The target is a phage tail protein from Pseudomonas.

Target sequence: MSVTNSLSTNAQKAQFIGTIGEHPFETTTAQVEQTDNSIAFTTTHRDDGDGSEELYIRFSKAITPDEVRQLTGSRTDQVWVQLKRSENPRAYPYVEGSLTLNKISDHPFAVIGSVYAVTQDPELKLDVKFEVTV

Starting binder sequence: MSAEELYRLLEQFKDEVENPPKDKELLNNLVEYIYGYLKFMTKLPVKVEMIKPGELFVEVGGKKYLMKVKDGVVELIQQN

Predicted complex (target, then binder):
């Protein structure tokens, strides 16, 4: 089983709106990456200071729109969500929650969805809606 | 990126590399996870391939590595 990048580009239009913990998470840019089997978004919310929160959402292309997909923290899930904060070099995996895609199309590329999830140690709730076009 | 930095990123996956799922879909998801995690953490070109249980090929930033895991012990061998 081999995985490498088949496409990587910046979104033409992106919007991620919601919260991480008790703080707003609002972005209008994203990097879009595809492999043969998955789609990923990377987006960063920057404070006016030096702080930032980088959100990574990857999901299998096999996901059916409008079906809720659970994430359990298993590395064999169809959905992976990770957070990286500027003050800490590690990623914070989300280990409980769900993702729903309301639209997924290829020509033109468009994805609309939402994710609700929780990390562990520390517990940070994610509640974000997103729309991405290329 | 150094081999030591890559080792620290990869060692968390040692159990899954040593005893990967036999189901093709689950194995693909695991390899996609490791690929995506490395891409997210390094921001470099990445390739990941499960050669066989206990042996994972990893290329990051043009450097090629073989990750071997046996009895929970991780060895990372640079190949170029």
């Amino acid at each position: 089983m081999s995985v490498t990048n088949s496409l990587s580009t910046n979104a033409q239009k992106a919007q991620f709106i919601g919260t991480i913990g008790e703080h707003p998470f609002e972005t209008t840019t994203a990097q879009v990456e595809q492999t043969d089997n998955s789609i990923a978004f990377t987006t960063t919310h920057r404070d006016d200071g030096d702080g930032s929160e980088e959100l990574y959402i990857r999901f299998s292309k096999a996901i059916t729109p409008d079906e809720v997909r659970q994430l359990t923290g298993s590395r064999t899930d169809q959905v992976w969500v990770q957070l990286k904060r500027s003050e800490n070099p590690r990623a914070y995996p989300y280990v409980e929650g769900s993702l729903t895609l309301n639209k997924i199309s290829d020509h033109p590329f468009a994805v609309i969805g939402s994710v609700y999830a929780v990390t562990q140690d520390p517990e940070l709730k994610l509640d974000v809606k997103f729309e991405v076009t290329v | 990126m150094s081999a030591e930095e890559l080792y620290r990123l990869l060692e968390q996956f040692k159990d899954e590399v040593e005893n990967p799922p036999k189901d093709k879909e689950l194995l693909n998801n695991l390899v996609e996870y490791i690929y995506g995690y490395l891409k997210f953490m390094t921001k470099l070109p990445v390739k990941v391939e499960m050669i066989k249980p206990g042996e994972l090929f990893v290329e990051v930033g043009g450097k090629k590595y073989l990750m071997k895991v046996k009895d929970g012990v991780v060895e990372l061998i640079q190949q170029n």

All the structures and outcomes here come from computer prediction rather than measurement, so real binding may differ.

The first candidate is E25Y+L26S, in the binder's second helix. Glu25 only grazes the target's Gln78, while Leu26 rests against its Thr76. This variant is predicted to bind less avidly than the starting design. Tyr25 finds no lasting partner, and Ser26 still meets Thr76, though its small polar side chain probably covers that loop less well than leucine.

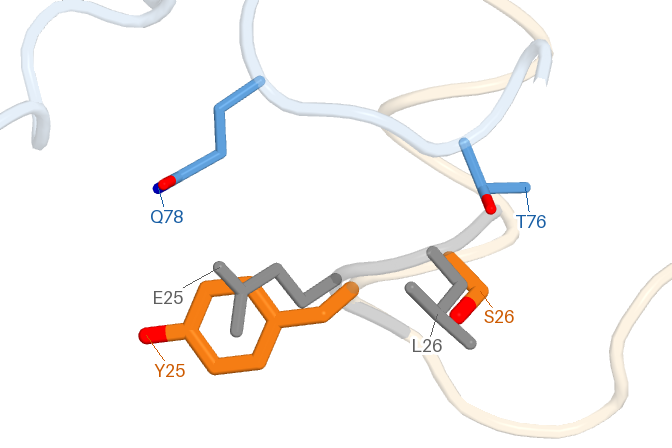
E25Y+L26S near the target's Thr76 and Gln78, with old side chains in gray, new ones in orange and target residues in blue. Dashes in these pictures mark polar contacts in a single prediction; the text counts only contacts that most of the models share.

E32G+Y35W alters two well-connected residues on the same helix. Glu32 hydrogen-bonds to the target's Thr35 and Ser38, forms a salt bridge with Arg58 and touches Val3 and Trp80. The binder's Tyr35 lies against the target's Val3, Thr4, Asn5, Thr35 and Arg58 and hydrogen-bonds to its Glu33. Together, the substitutions sharply lower predicted affinity. Gly32 manages only a backbone hydrogen bond to Arg58, and Trp35 touches just Glu33 and Thr35 on the target. Losing both the carboxylate and the hydroxyl probably dismantles a polar network.

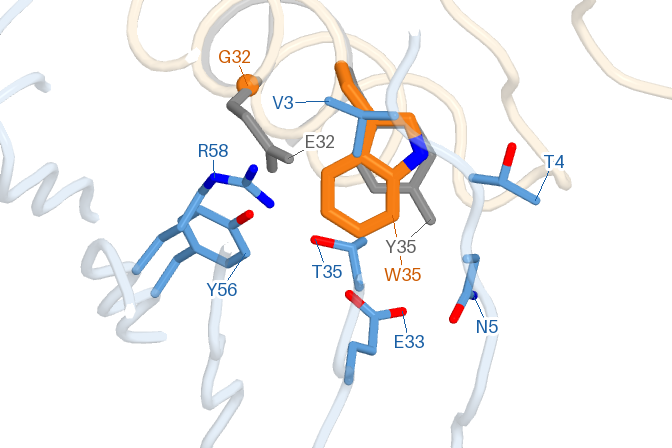
E32G+Y35W with the target's Val3, Glu33, Thr35 and Arg58.

In E16R+G36N, the binder gives up Glu16, which pairs with the target's Arg75 from the first helix, and Gly36, whose backbone hydrogen-bonds to the target's Tyr56. The pair renders the binder far less potent in the prediction, with no reliable bound arrangement. Arg16 would bring like charges together, and Asn36 may crowd a spot where the second helix runs close to the target.

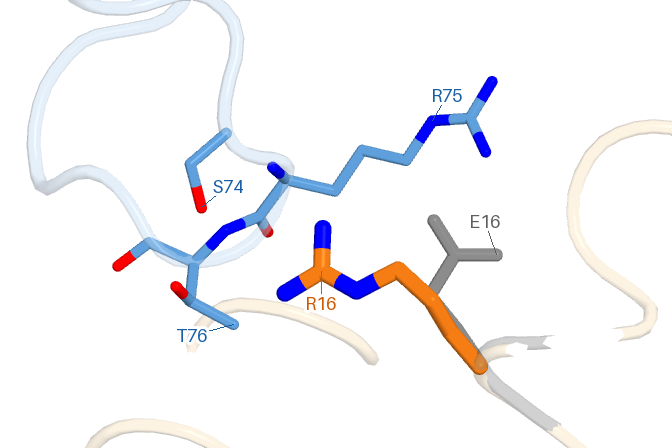
E16R overlaid on the earlier design's pose, beside the target's Ser74, Arg75 and Thr76.

Next comes F40H+V46Q. Phe40, late in the second helix, sits among the target's Thr42, Glu54, Tyr56, Gln82, Leu83 and Lys84, while Val46, in the binder's first strand, brushes target residues Val3 to Asn5. The variant is expected to bind much less avidly than the best design so far. His40 hydrogen-bonds to Glu54 and Gln82 but loses Thr42 and Leu83, and the binder's Glu32 parts from Arg58. The patch may favor a broad nonpolar ring over extra hydrogen bonds, although Gln46, still on the fringe, could share the blame.

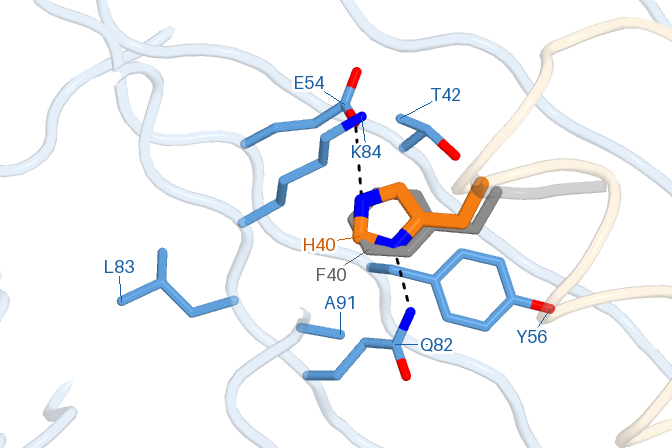
F40H among the target's Thr42, Glu54, Tyr56, Gln82 and Lys84.

Q12M+E32R replaces Gln12, a first-helix residue that hydrogen-bonds to the target's Arg75, along with Glu32, the partner of the target's Arg58. Computed affinity drops steeply, and no convincing complex emerges. Methionine cannot reproduce glutamine's polar side-chain bond, and Arg32 would plausibly repel Arg58.

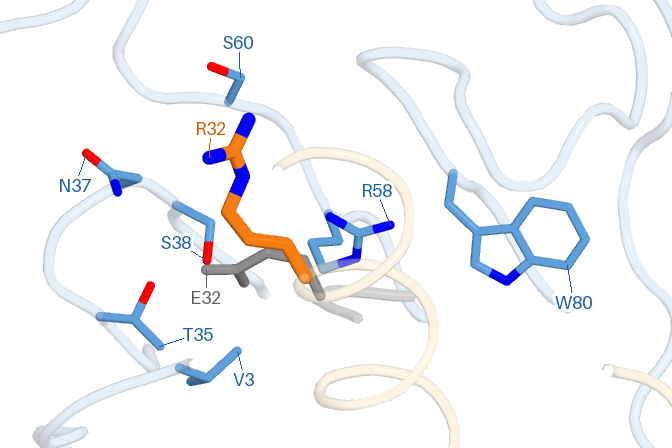
E32R with the target's Thr35, Ser38, Arg58 and Trp80.

Y35W+K43I revisits the tyrosine that bonds to the target's Glu33. It also removes Lys43, a binder loop residue that forms a salt bridge with the target's Glu54 while lying near the like-charged Lys84. The result is a binder predicted to be far less potent. Trp35 touches the target's Val3, Ser6, Glu33 and Thr35 but again lacks the hydrogen bond, and Ile43 holds no steady contact. Any relief from repulsion seems too small to offset the lost polar links.

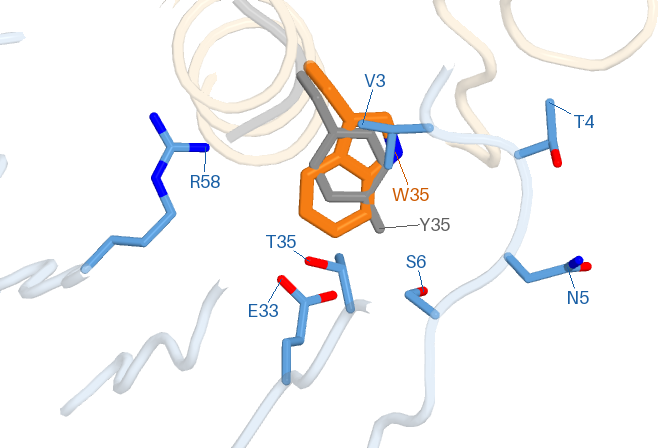
Y35W with the target's Val3, Ser6, Glu33 and Thr35.

L30N+V46I changes two binder residues at the edge of the interface: Leu30 skims the target's Arg75 and Thr76, and Val46 skims Val3 to Asn5. This candidate is predicted to bind far less avidly, and it cannot be placed on the target with confidence. Such faint contacts do not explain the loss. One possibility is that these residues support the binder's own fold.

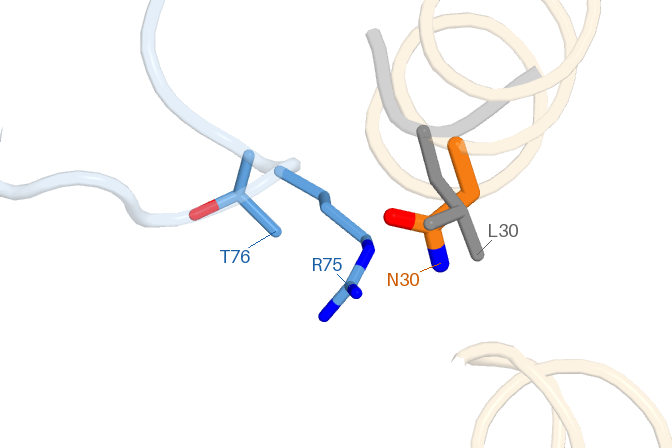
L30N near the target's Arg75 and Thr76.

F13M+E49M introduces two methionines. Phe13, in the first helix, leans on the target's Arg75, and Glu49, in the first strand, leans on its Ser2. The combination raises predicted affinity and becomes the best design so far. Both methionines keep those partners, while the binder's Tyr37 now reaches the target's Gln82 and Glu16 retains its salt bridge with less packing. Flexible nonpolar side chains may settle more comfortably here, but the contacts offer no clear cause, and neither substitution can claim the gain alone.

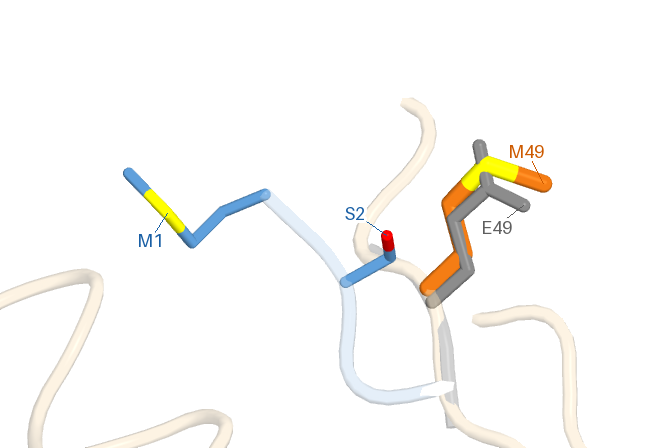
E49M beside the target's Met1 and Ser2.

With both methionines carried forward, E16Q+E32P removes the glutamates that pair with the target's Arg75 and Arg58. This renders the binder much less potent by prediction, leaving no dependable docking position. Neither replacement can form a salt bridge, and proline is also likely to distort the second helix.

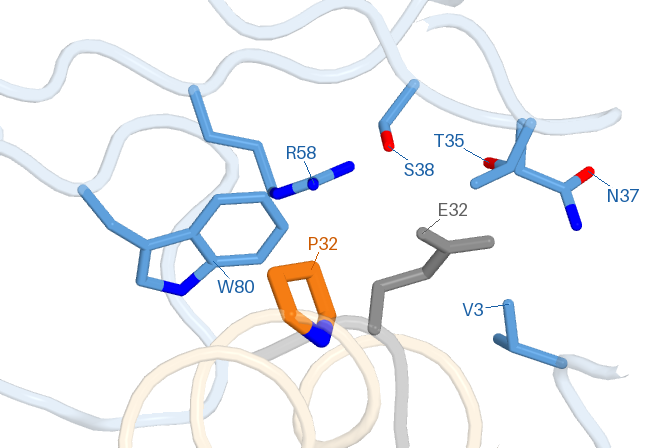
E32P overlaid on the earlier design's pose, near the target's Thr35, Asn37, Ser38 and Arg58.

Y33Q+M49I swaps the binder's Tyr33, which lies against the target's Arg75 and Trp80 and hydrogen-bonds to Gln82, and Met49, which touches the target's Ser2. The variant is expected to bind far less avidly than the best design so far. Ile49 keeps Ser2, and Gln33 keeps Arg75 and Trp80, but the bond to Gln82 disappears. A tyrosine probably suits this spot because it offers both a flat face and a far-reaching hydroxyl, though the isoleucine may contribute to the loss.

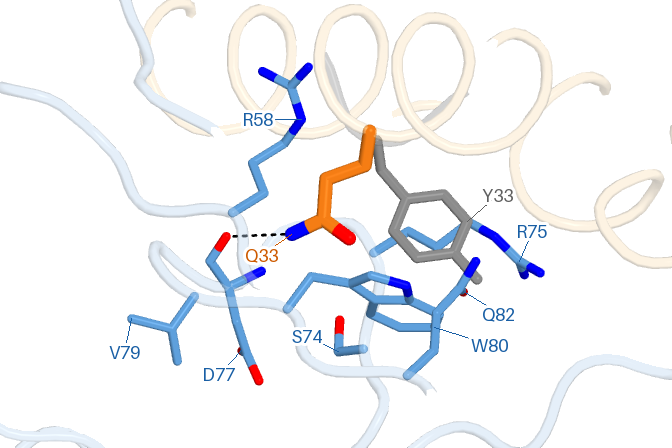
Y33Q among the target's Arg75, Trp80 and Gln82.

E16F+F40E trades away the binder's salt bridge to Arg75 and the ring that covers the target's Glu54, Tyr56, Gln82 and Lys84. Modelled affinity falls a long way, and the complex has no trustworthy arrangement. Phe16 lacks a complementary charge, while Glu40 would replace nonpolar surface with a negative charge close to Glu54.

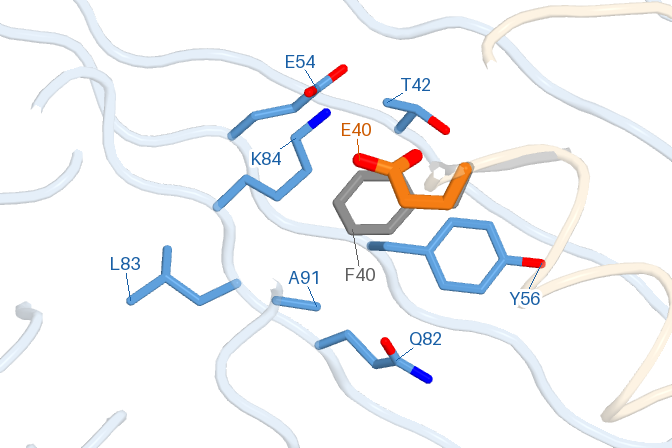
F40E overlaid on the earlier design's pose, among the target's Glu54, Tyr56, Gln82 and Lys84.

L30I+E32L changes Leu30, on the rim of the target's Arg75 and Thr76, and Glu32, with its bonds to the target's Thr35, Ser38 and Arg58. The binder comes out far less potent in the prediction. Ile30 sits more firmly against Arg75 and Thr76, but Leu32 keeps only a touch on Ser38. Added packing apparently cannot make up for the glutamate's polar bonds.

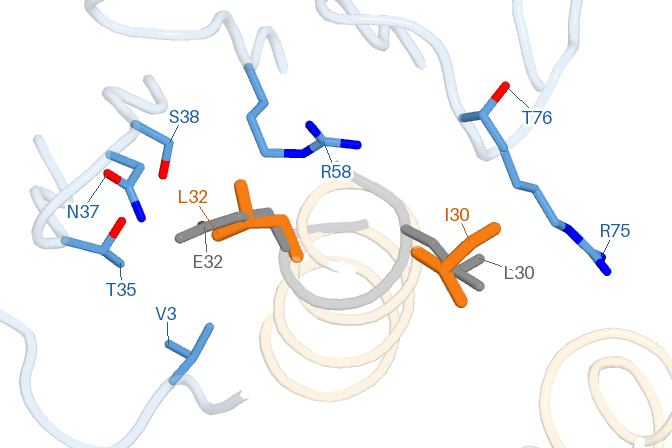
L30I+E32L with the target's Thr35, Ser38, Arg58, Arg75 and Thr76.

V46K+K47L moves to the binder's first strand, where Val46 grazes the target's Val3 and Lys47 rests on its Thr4. This variant is predicted to bind much less avidly. Lys46 stays peripheral and Leu47 still meets Thr4, yet the binder's Asn28 and Tyr33 lose their hydrogen bonds to the target's Asn37 and Gln82. Those distant changes suggest a shift in the fold or its seating, which the local contacts do not explain.

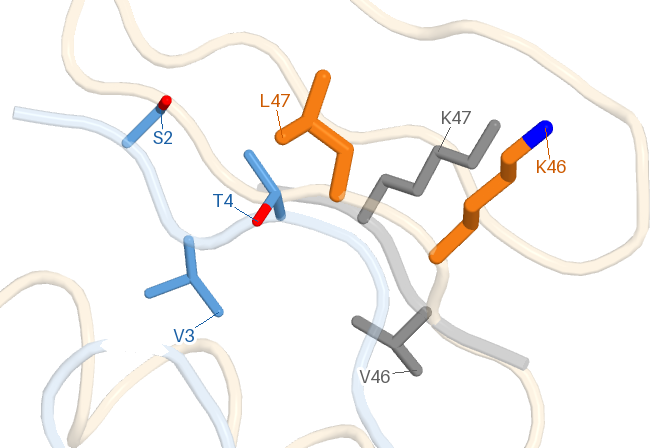
V46K+K47L alongside the target's Ser2, Val3 and Thr4.

In V31P+K43I, the binder loses Val31, which nestles against the target's Met1 and Ser2, and Lys43, the partner of its Glu54. The pair cuts predicted affinity heavily, and no bound position is convincing. Proline may kink the second helix, and isoleucine again cannot supply the salt bridge.

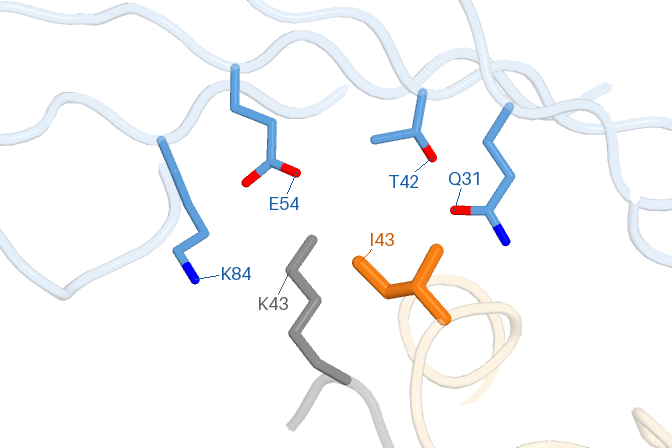
K43I overlaid on the earlier design's pose, near the target's Thr42, Glu54 and Lys84.

E32L+M50F pairs another change to Glu32, the link to the target's Thr35, Ser38 and Arg58, with one at Met50, whose backbone bonds to the target's Met1. It leaves the binder far less potent, as modelled. Phe50 preserves the backbone bond, whereas Leu32 merely touches Val3 and Ser38. Every candidate lacking Glu32 has fared badly, which points to a need for its carboxylate, although each carries a second substitution.

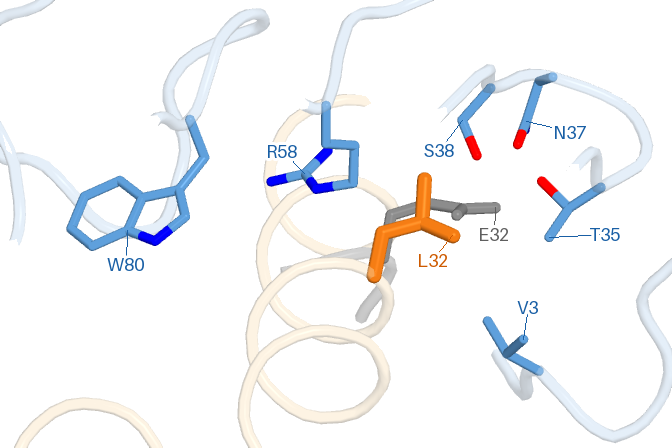
E32L with the target's Val3, Thr35, Ser38 and Arg58.

F40L+K52E replaces the ring over the target's Glu54, Tyr56, Gln82 and Lys84, plus a binder strand lysine with no steady target contact. The variant is expected to bind less avidly than the best design so far. Leu40 keeps the first three partners but loses Lys84, and Glu52 stays clear of the target. The loss is milder than in the candidates with histidine or glutamate at position 40, consistent with a site that prefers a large nonpolar side chain.

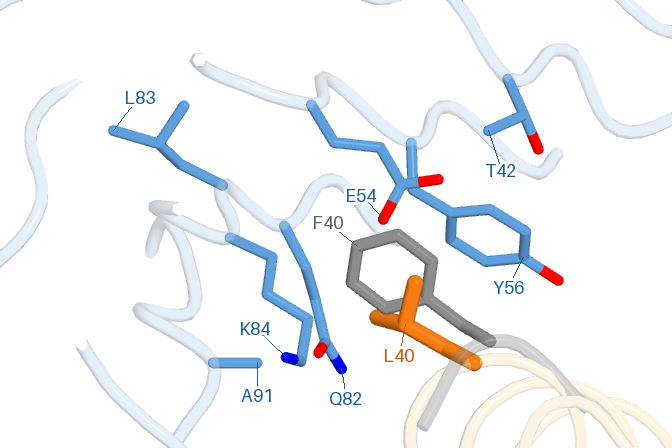
F40L among the target's Glu54, Tyr56, Gln82 and Lys84.

N28R+K47R introduces two arginines. Asn28, in the second helix, touches the target's Met1 and hydrogen-bonds to its Asn37, while Lys47 rests on its Thr4. Together they raise predicted affinity, and both are kept. Arg28 lies against Met1 and Asn37 without the hydrogen bond, and Arg47 stays on Thr4. The binder's Pro21, Val31 and Lys39 pick up the target's Thr76, Val3 and Glu33, respectively. The long side chains may improve the seating, but similar contacts appear in candidates predicted to be weaker, so the cause is uncertain.

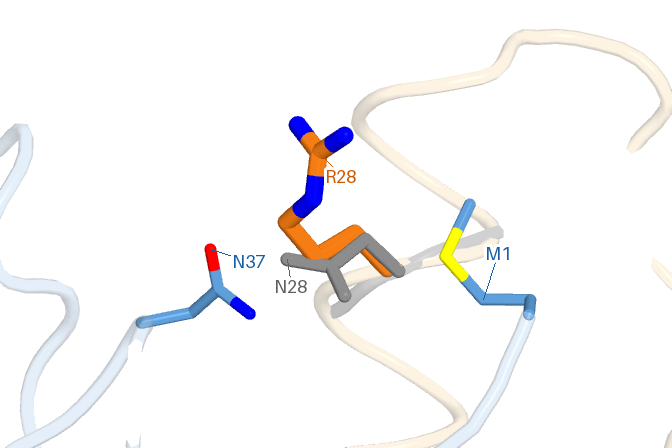
N28R beside the target's Met1 and Asn37.

The best design overall carries F13M+N28R+K47R+E49M and is predicted to bind better than the start, with a confidently modelled interface.

Final binder sequence: MSAEELYRLLEQMKDEVENPPKDKELLRNLVEYIYGYLKFMTKLPVRVMMIKPGELFVEVGGKKYLMKVKDGVVELIQQN

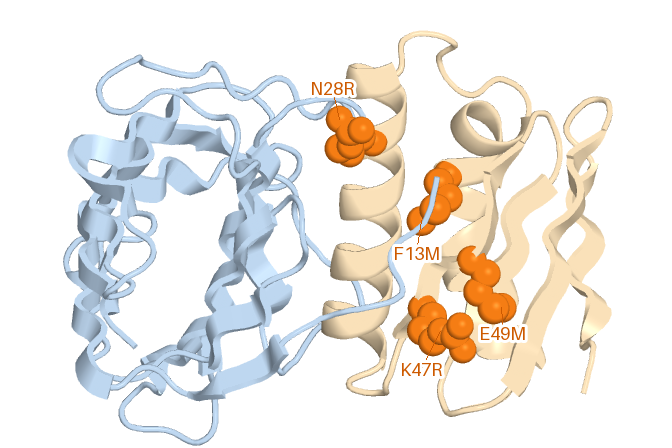
The final complex, with the target in pale blue, the binder in pale orange and side chains that differ from the start as orange spheres.

The predictions favor a binder whose second helix lays polar and aromatic side chains across the target's strands. Glutamate at binder position 32 bonds to the target's Thr35, Asn37 and Ser38, although its salt bridge to Arg58 is absent from the final model. Tyrosine at 33 meets the target's Arg75 and Trp80, tyrosine at 35 bonds to its Glu33, and phenylalanine at 40 covers the patch around its Tyr56.

Around that center, the target's Arg75 appears to want glutamine at binder position 12 and glutamate at 16, and its Glu54 a lysine at 43. The target's N-terminus pairs with the backbone of the binder's first strand. Long, flexible side chains are favored on the flanks, with methionines at 13 and 49 and arginines at 28 and 47, each pair supported only as a pair.

Since substitutions always come in twos, the warnings are inferences too. The predictions argue against prolines in the second helix, added bulk at Gly36, tryptophan at 35, a polar or smaller residue at 40, and removing or reversing the paired charges. They also favor leaving the binder's Leu30 and Val46 alone, however little those residues touch the target.